# Designing a minibinder for a DUF6908 protein

The target is a DUF6908 domain-containing protein from Euryarchaeota.

Target sequence: MFINPILSTIERGYRKTMQDVFQSIYQKMAKIGVFDVRQYAVIESPPNVPLCIDKLSDDVYALSQNPEEEGVMYADPDMEIRVDHQKKTAEPLTFQVLEEKRVVYPAPGKVDLKARNELAHFLDNWLSDLIQKGFIRNQ

Starting binder sequence: ITPEQARVARIRRKHEEVREFARYIERNAGRFSPAERRALILYAIALVKRLIGWVQEQLADPNITPESRAELEGMLAQLQADLAELRAS

Modelled complex:
């Protein structure tokens, strides 16, 4: 029996939703072909801004979109993402747009849970948008 | 390659991309309205500032190799010059 059953319900749903979001991120990254990248790859889907994929370590990738000459000026998202192939989950580590940077783990033993939640939902939506726009390797 | 090498290589690629974009703005300045040109320059400034931050983060690592440090210091000097040039345009 909870002191505040509405808050307890929200907190329980939050944890379940976050695990589902991390699994969704992993599945979408796999669908795009991110895990096949050995060092660096670019996926083009004109007229959209190309997607750049960097493998930064065994379990960290960066996804970004960069300006091109022909006038796509906007939204240069850059995210570093940690992947767990055993759990089939992926979570955001950093987010940067232009000068603004957010860090999920700002120091050893520290986590910004608000950033983790907000960036996970953003990343999940961004990956859906990329898939919808045809950003899938080897197609 | 090592994670350090991967990050430096990434910064190097991003730096060249921003410099190519800045050259595009300069070569095509007559095709933009004044408002469009200002928006493009402000965007390029923000990209250069982001790269300066990335370079400074890597340089703050006490374990960085001398080779990476030398390359990053050269890029930082160039990025600062690029920033000054964009602000003057």
């Amino acid at each position: 029996m909870f002191i505040n059953p509405i808050l307890s319900t929200i907190e329980r749903g939050y944890r379940k939703t976050m695990q589902d979001v991390f699994q969704s991120i992993y599945q979408k990254m796999a669908k795009i072909g991110v895990f096949d990248v050995r060092q660096y790859a670019v996926i083009e889907s004109p007229p959209n801004v190309p997607l750049c994929i960097d493998k930064l370590s065994d379990d960290v990738y960066a996804l970004s979109q960069n300006p091109e000459e022909e006038g796509v000026m906007y939204a240069d998202p850059d995210m570093e993402i940690r992947v767990d192939h055993q759990k089939k989950t992926a979570e955001p580590l950093t987010f940067q747009v232009l000068e603004e940077k957010r860090v999920v783990y700002p120091a050893p033993g520290k986590v910004d849970l608000k950033a983790r939640n907000e960036l996970a939902h953003f990343l999940d939506n961004w990956l859906s948008d990329l898939i919808q726009k045809g950003f899938i390797r080897n197609q | 390659i090592t994670p350090e090498q991967a990050r430096v290589a990434r910064i190097r690629r991003k730096h060249e991309e921003v410099r190519e974009f800045a050259r595009y703005i300069e070569r095509n300045a007559g095709r933009f309205s004044p408002a469009e040109r200002r928006a493009l320059i402000l965007y390029a400034i923000a990209l250069v500032k982001r790269l300066i931050g990335w370079v400074q983060e890597q340089l703050a690592d006490p374990n960085i190799t001398p080779e990476s440090r030398a390359e990053l210091e050269g890029m930082l000097a160039q990025l600062q010059a690029d920033l000054a040039e964009l602000r003057a345009s």

All structures and outcomes here come from computing and comparing predicted complexes, not from measurement.

## 1. K49->S

Binder K49, on helix 2, rests against target E99 and forms a salt bridge with it. Is the K49->S candidate predicted to hold the target as well as before?

No, far less well, and no reliable pose emerges. Serine probably lacks both the reach and the charge to engage that glutamate.

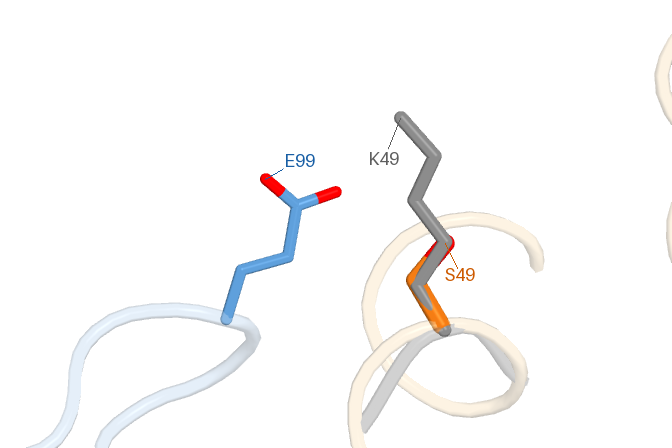
K49->S near target E99, overlaid on the earlier pose, with the old side chain gray, the new one orange and target residues blue. Each close-up shows one of several predicted models, with close polar atoms joined by dashes; the text counts only contacts that most of the models share.

## 2. R7->L

Binder R7, on helix 1, lies against target L56 and pairs with target E80. Does R7->L diminish predicted binding?

Yes, greatly, and the binder's placement becomes uncertain. Leucine could offer nonpolar contact but no salt bridge, suggesting that the charge matters.

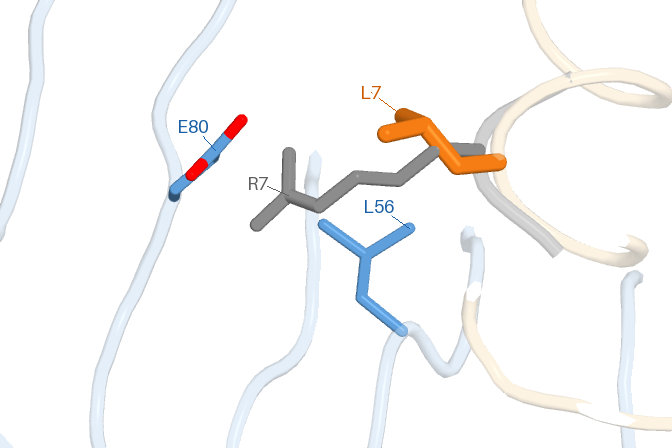
R7->L on the earlier pose, beside target L56 and E80.

## 3. K14->V + E57->D

Binder K14, on helix 1, hydrogen-bonds to target S64 and N66, while binder E57, on helix 2, forms a salt bridge with target K101. Assume K14->V + E57->D is introduced. Is binding predicted to drop?

Yes, sharply, with no dependable pose. Both shorter side chains may miss their partners, but their effects cannot be separated here.

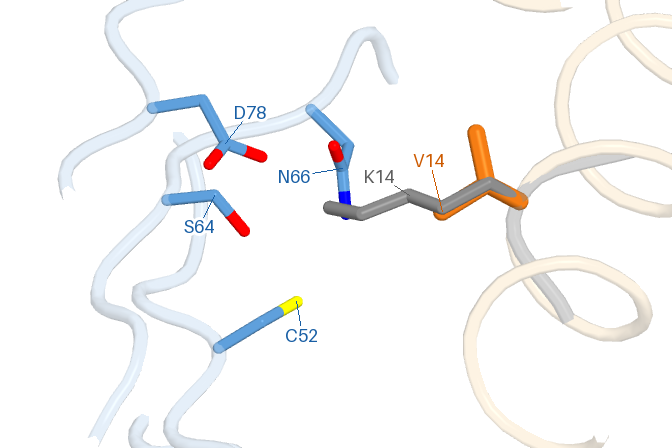
K14->V on the earlier pose, with target C52, S64, N66 and D78.

## 4. K14->Q

Binder K14 also leans on target N66, one of its hydrogen-bond partners. With K14->Q alone, is the binder expected to hold on as well?

No, much less well, and it has no clear docking position. Glutamine can still form hydrogen bonds, so lysine's charge or extra reach probably counts.

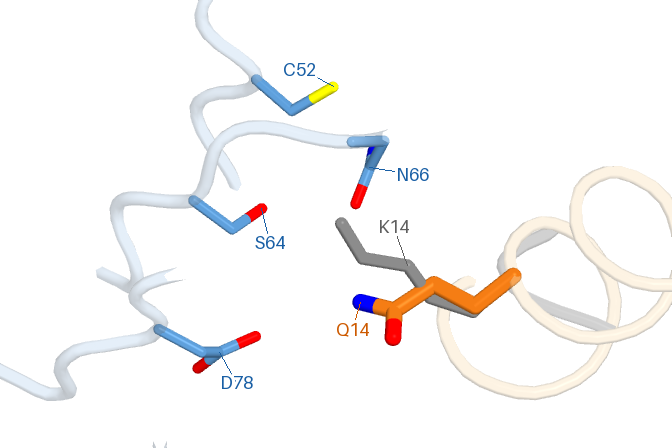
K14->Q on the earlier pose, with target C52, S64, N66 and D78.

## 5. Y43->R

Binder Y43, on helix 2, sits against target P67, M73 and L98. Is modelled binding diminished by Y43->R?

No, it is enhanced, and this candidate becomes the best design so far. The arginine forms a salt bridge with target D76, hydrogen-bonds to the backbone of target V72 and lies along target Y74. Binder R50 gives up its own bridge to that aspartate, and binder W54 loses its packing against target Q96. A long, positive hydrogen-bond donor seems to suit this acidic loop.

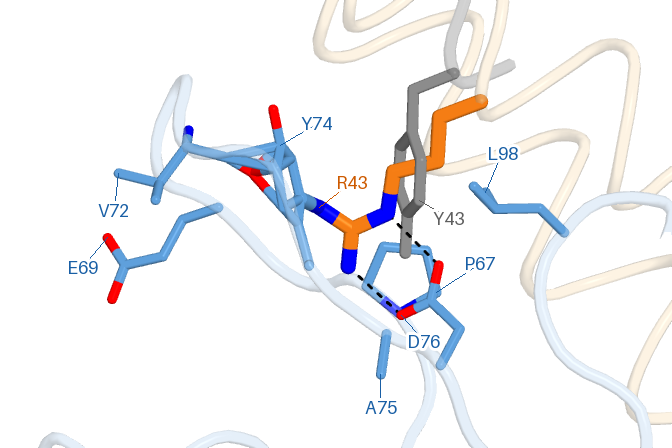
Y43->R among target P67, V72, Y74, D76 and L98.

## 6. E36->R + R50->M

On the binder's helix 2, E36 has no lasting target contact, while R50 touches target Q96 and hydrogen-bonds to the backbone of target D76. Suppose E36->R + R50->M is made. Is binding predicted to fall?

No, it is predicted to rise, and both replacements carry forward. Binder M50 nestles against target Q96 and L98, while binder R36 finds no steady partner. Elsewhere, binder R10 trades its salt bridge with target D54 for one with E80, binder K14 gains one with target D78, and binder K49 loses its bridge to target E99. Methionine may fit the nonpolar surface and ease charge crowding near binder R43, though neither replacement is tested alone.

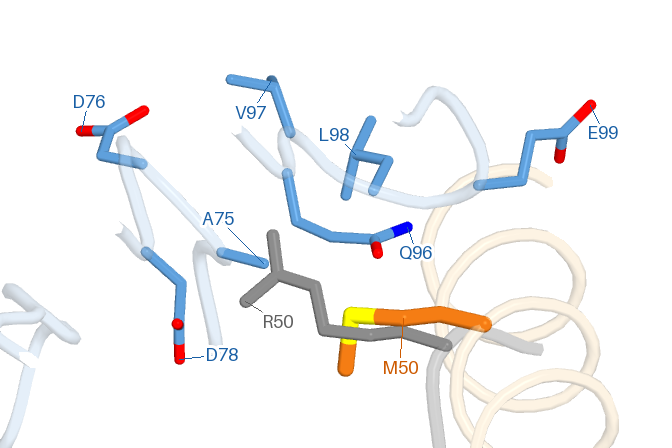
R50->M near target D76, Q96 and L98.

## 7. R13->L + R36->Q

Binder R13, on helix 1, lies against target Y40 and forms a salt bridge with target D54. Binder R36 has no regular partner. Does the R13->L + R36->Q candidate keep its predicted grip?

No, the grip is predicted to be far weaker, with no trustworthy pose. The lost salt bridge is the likelier cause, although the second replacement may contribute.

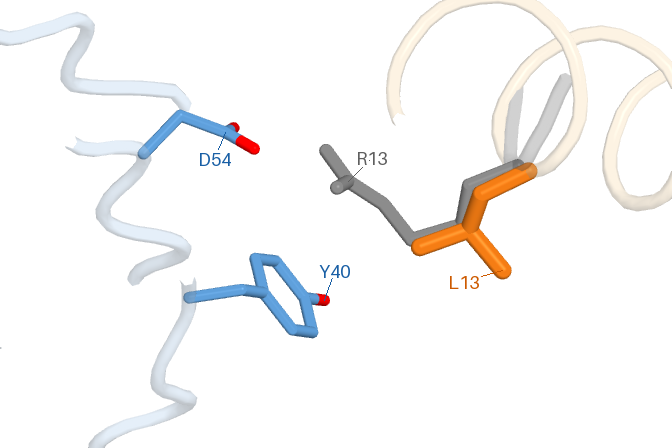
R13->L on the earlier pose, beside target Y40 and D54.

## 8. I1->Y + K14->G

I1, in the binder's opening loop, touches target Q39, and binder K14 now pairs with target D78. Is computed binding reduced by I1->Y + K14->G?

Yes, severely, and the binder cannot be placed reliably. Glycine removes the charge and may loosen the helix, but the tyrosine's share is unknown.

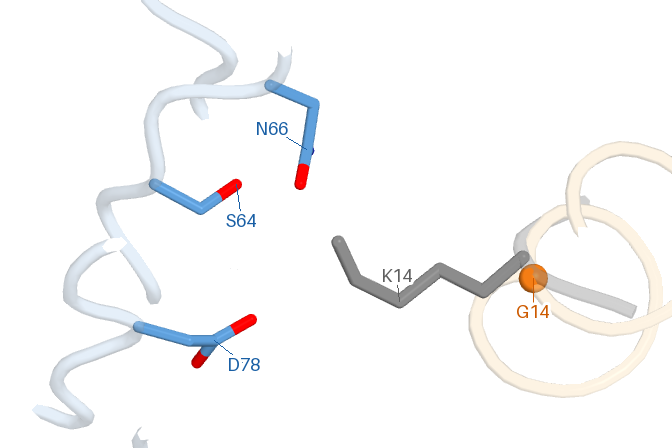
K14->G on the earlier pose, with target S64, N66 and D78.

## 9. R10->H

Binder R10, on helix 1, contacts target D54 and L56 and forms salt bridges with target D78 and E80. If R10->H is introduced, is binding expected to drop?

Yes, steeply. The binder adopts a different pose, in which the histidine makes no sustained target contact. Short and mostly neutral, it probably cannot span the acidic cluster.

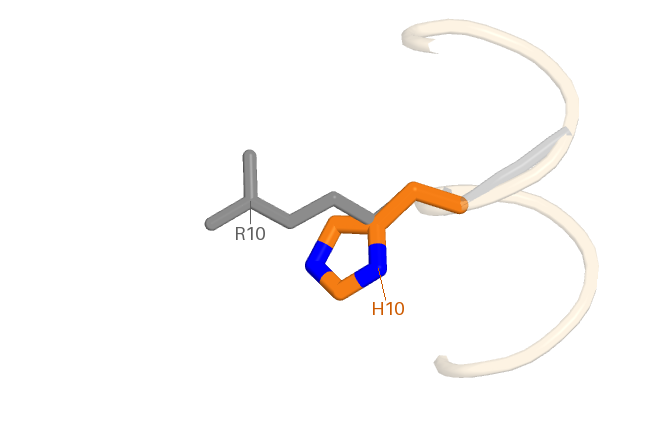
R10->H, with the old binder laid onto the new pose and no target residue near enough to draw.

## 10. R43->Y

In the best design so far, binder R43 hydrogen-bonds to the backbone of target M73. Is the binder predicted to hold on as well after R43->Y?

No, far less well. The restored tyrosine touches target M73, Y74 and L98 and hydrogen-bonds to the target's Y74 backbone, so contacts alone do not explain the result. Losing positive charge near the acidic loop may be responsible.

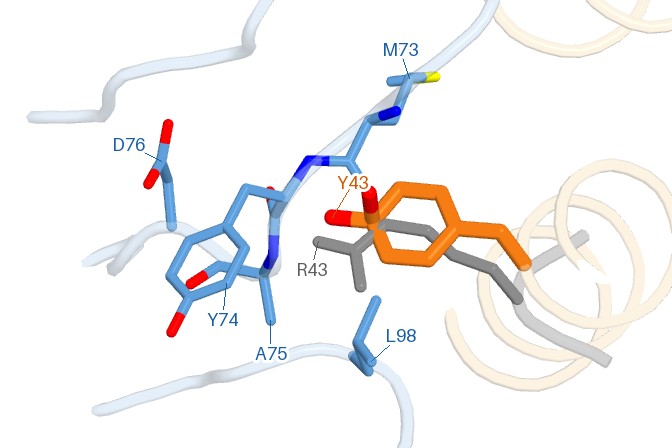
R43->Y among target M73, Y74, D76 and L98.

## 11. R13->Q

Binder R13 still meets target Y40 and D54. Does R13->Q weaken predicted binding?

Yes, by a wide margin, leaving no convincing pose. Polarity alone appears insufficient, since glutamine is shorter and cannot form the salt bridge.

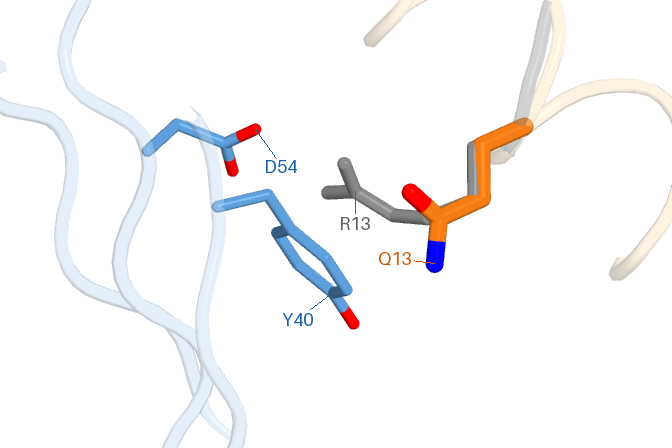
R13->Q on the earlier pose, beside target Y40 and D54.

## 12. P3->F + R13->Q

Binder P3, early in helix 1, rests on target S57, while binder R13 engages target Y40 and D54. Given P3->F + R13->Q, is binding predicted to decline?

Yes, heavily, and the pose is again unresolved. The glutamine causes a large loss by itself, so this shows only that the phenylalanine does not rescue it.

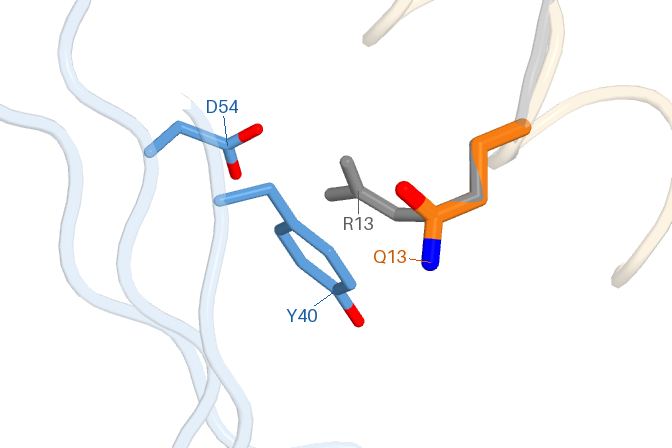
R13->Q from the paired replacement, on the earlier pose with target Y40 and D54.

## 13. W54->S

Binder W54, on helix 2, covers target D78 and Q96 and hydrogen-bonds to the latter. Is the modelled hold as firm with W54->S?

No, it is weaker, though the loss is smaller than the preceding ones. Serine makes no steady target contact, and binder R10 leaves target L56 while regaining its bridge to target D54. The broad ring probably supplies packing that serine cannot.

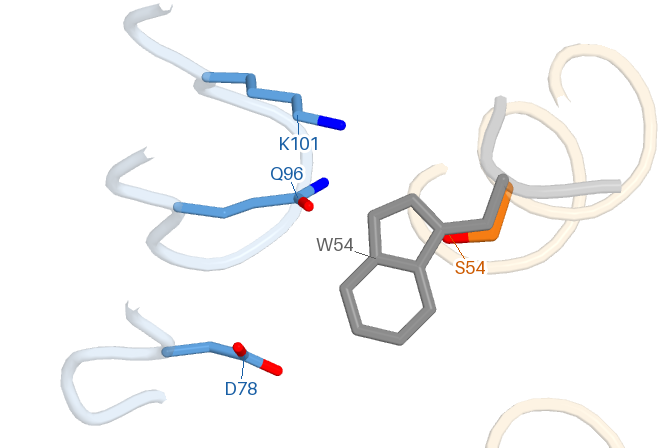
W54->S near target D78, Q96 and K101.

## 14. R43->I

Binder R43 donates a hydrogen bond to the backbone of target M73. Is expected binding diminished by R43->I?

Yes, drastically, and no credible pose remains. Isoleucine's side chain offers neither charge nor hydrogen bonds, and the tyrosine result suggests that charge or reach is the more important loss.

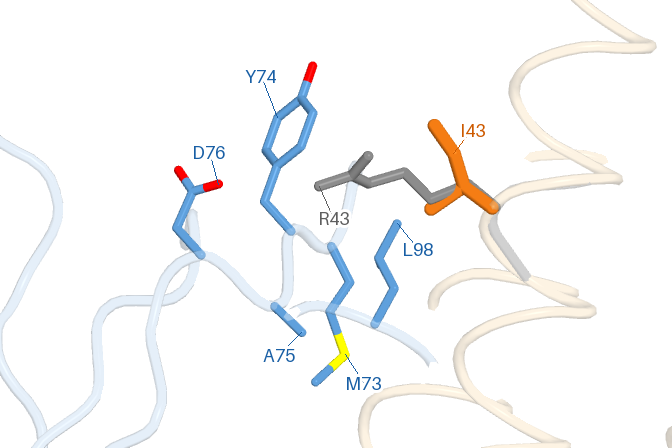
R43->I on the earlier pose, with target M73, Y74, D76 and L98.

## 15. K14->L

Binder K14 forms a salt bridge with target D78. Assume K14->L is made. Is binding predicted to fall?

Yes, a long way, with the docking left uncertain. Leucine keeps much of lysine's bulk and glutamine keeps polarity, yet neither suffices, which points to the long, charged side chain.

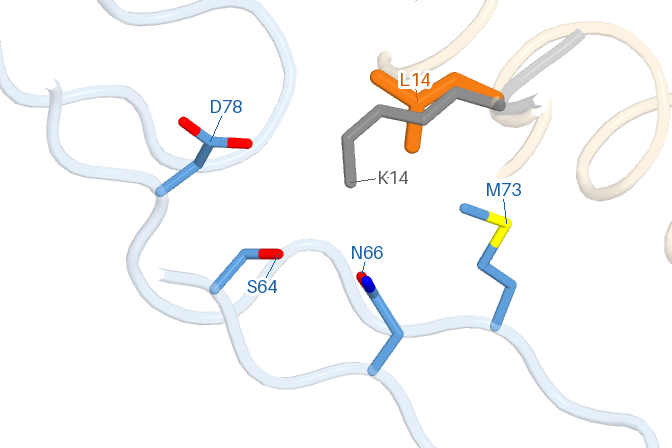
K14->L on the earlier pose, with target S64, N66, M73 and D78.

## 16. E17->F

Binder E17, on helix 1, only grazes target N66 and M73. Is the E17->F candidate predicted to hold on as well as before?

Yes, and even better, making it the best design so far. The ring settles against target C52 and N66, and binder K49 recovers its salt bridge with target E99. Phenylalanine likely fills underused space while removing a negative charge near an acidic surface.

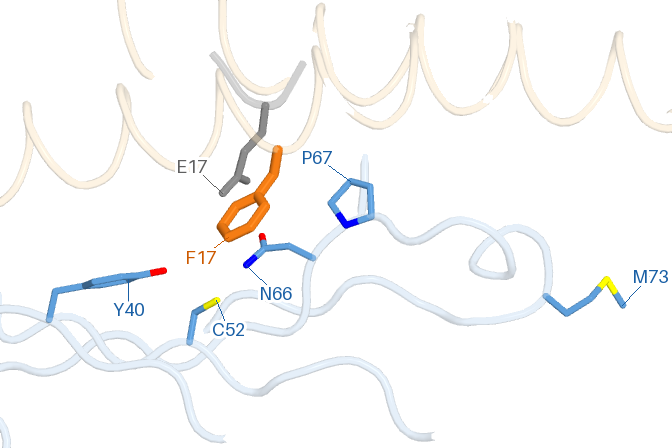
E17->F among target Y40, C52, N66, P67 and M73.

## 17. A70->S

Binder A70, on helix 3, has no persistent target contact. Does A70->S diminish computed binding?

No, it stays about level, and the replacement is not kept. Serine makes no steady contact either, which probably explains the indifference. Binder R43 picks up a hydrogen bond to the backbone of target M73, without evident benefit.

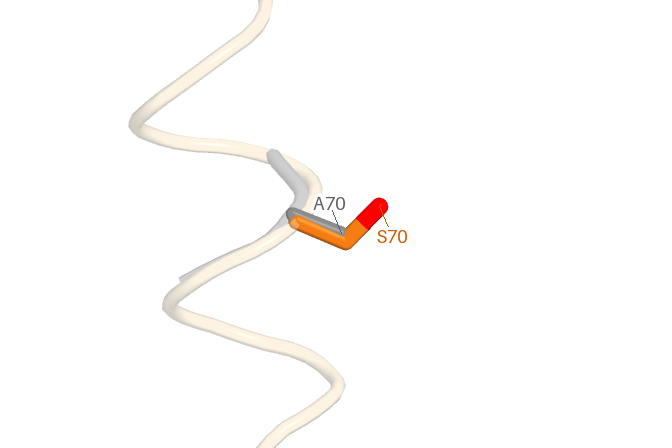
A70->S, with no target residue close enough to draw.

## What this target wants from a binder

The best design overall is candidate 16, which carries E17->F + E36->R + Y43->R + R50->M and is predicted to bind far better than the start.

Final sequence: ITPEQARVARIRRKHEFVREFARYIERNAGRFSPARRRALILRAIALVKMLIGWVQEQLADPNITPESRAELEGMLAQLQADLAELRAS

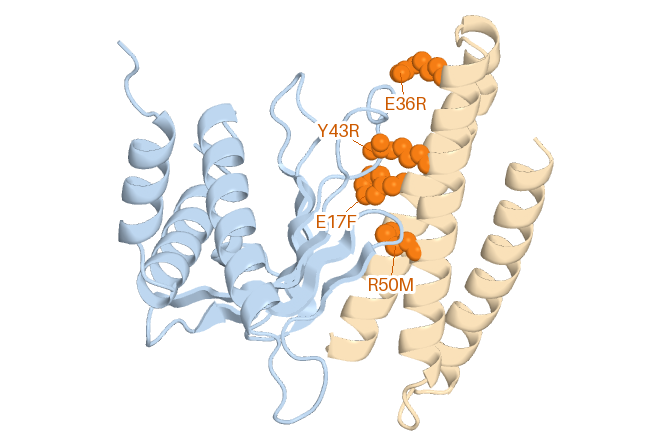
The final complex, with the target pale blue, the binder pale orange and side chains that differ from the start as orange spheres.

The predictions favor long, positive side chains facing the target's acidic residues. On helix 1, binder R7, R10, R13 and K14 engage the target strands bearing D54, D78 and E80. On helix 2, binder R43 and K49 reach target loop residues D76 and E99.

Between these charges, they favor large, mostly nonpolar side chains: binder F17 against target C52 and N66, and binder W54 against target D78 and Q96. Binder M50 against target Q96 and L98 fits this pattern, though its benefit is not isolated.

The predictions argue against neutralizing or shortening any of those six basic residues, even with a polar substitute, and against shrinking binder W54 to serine or leaving an acid at binder position 17.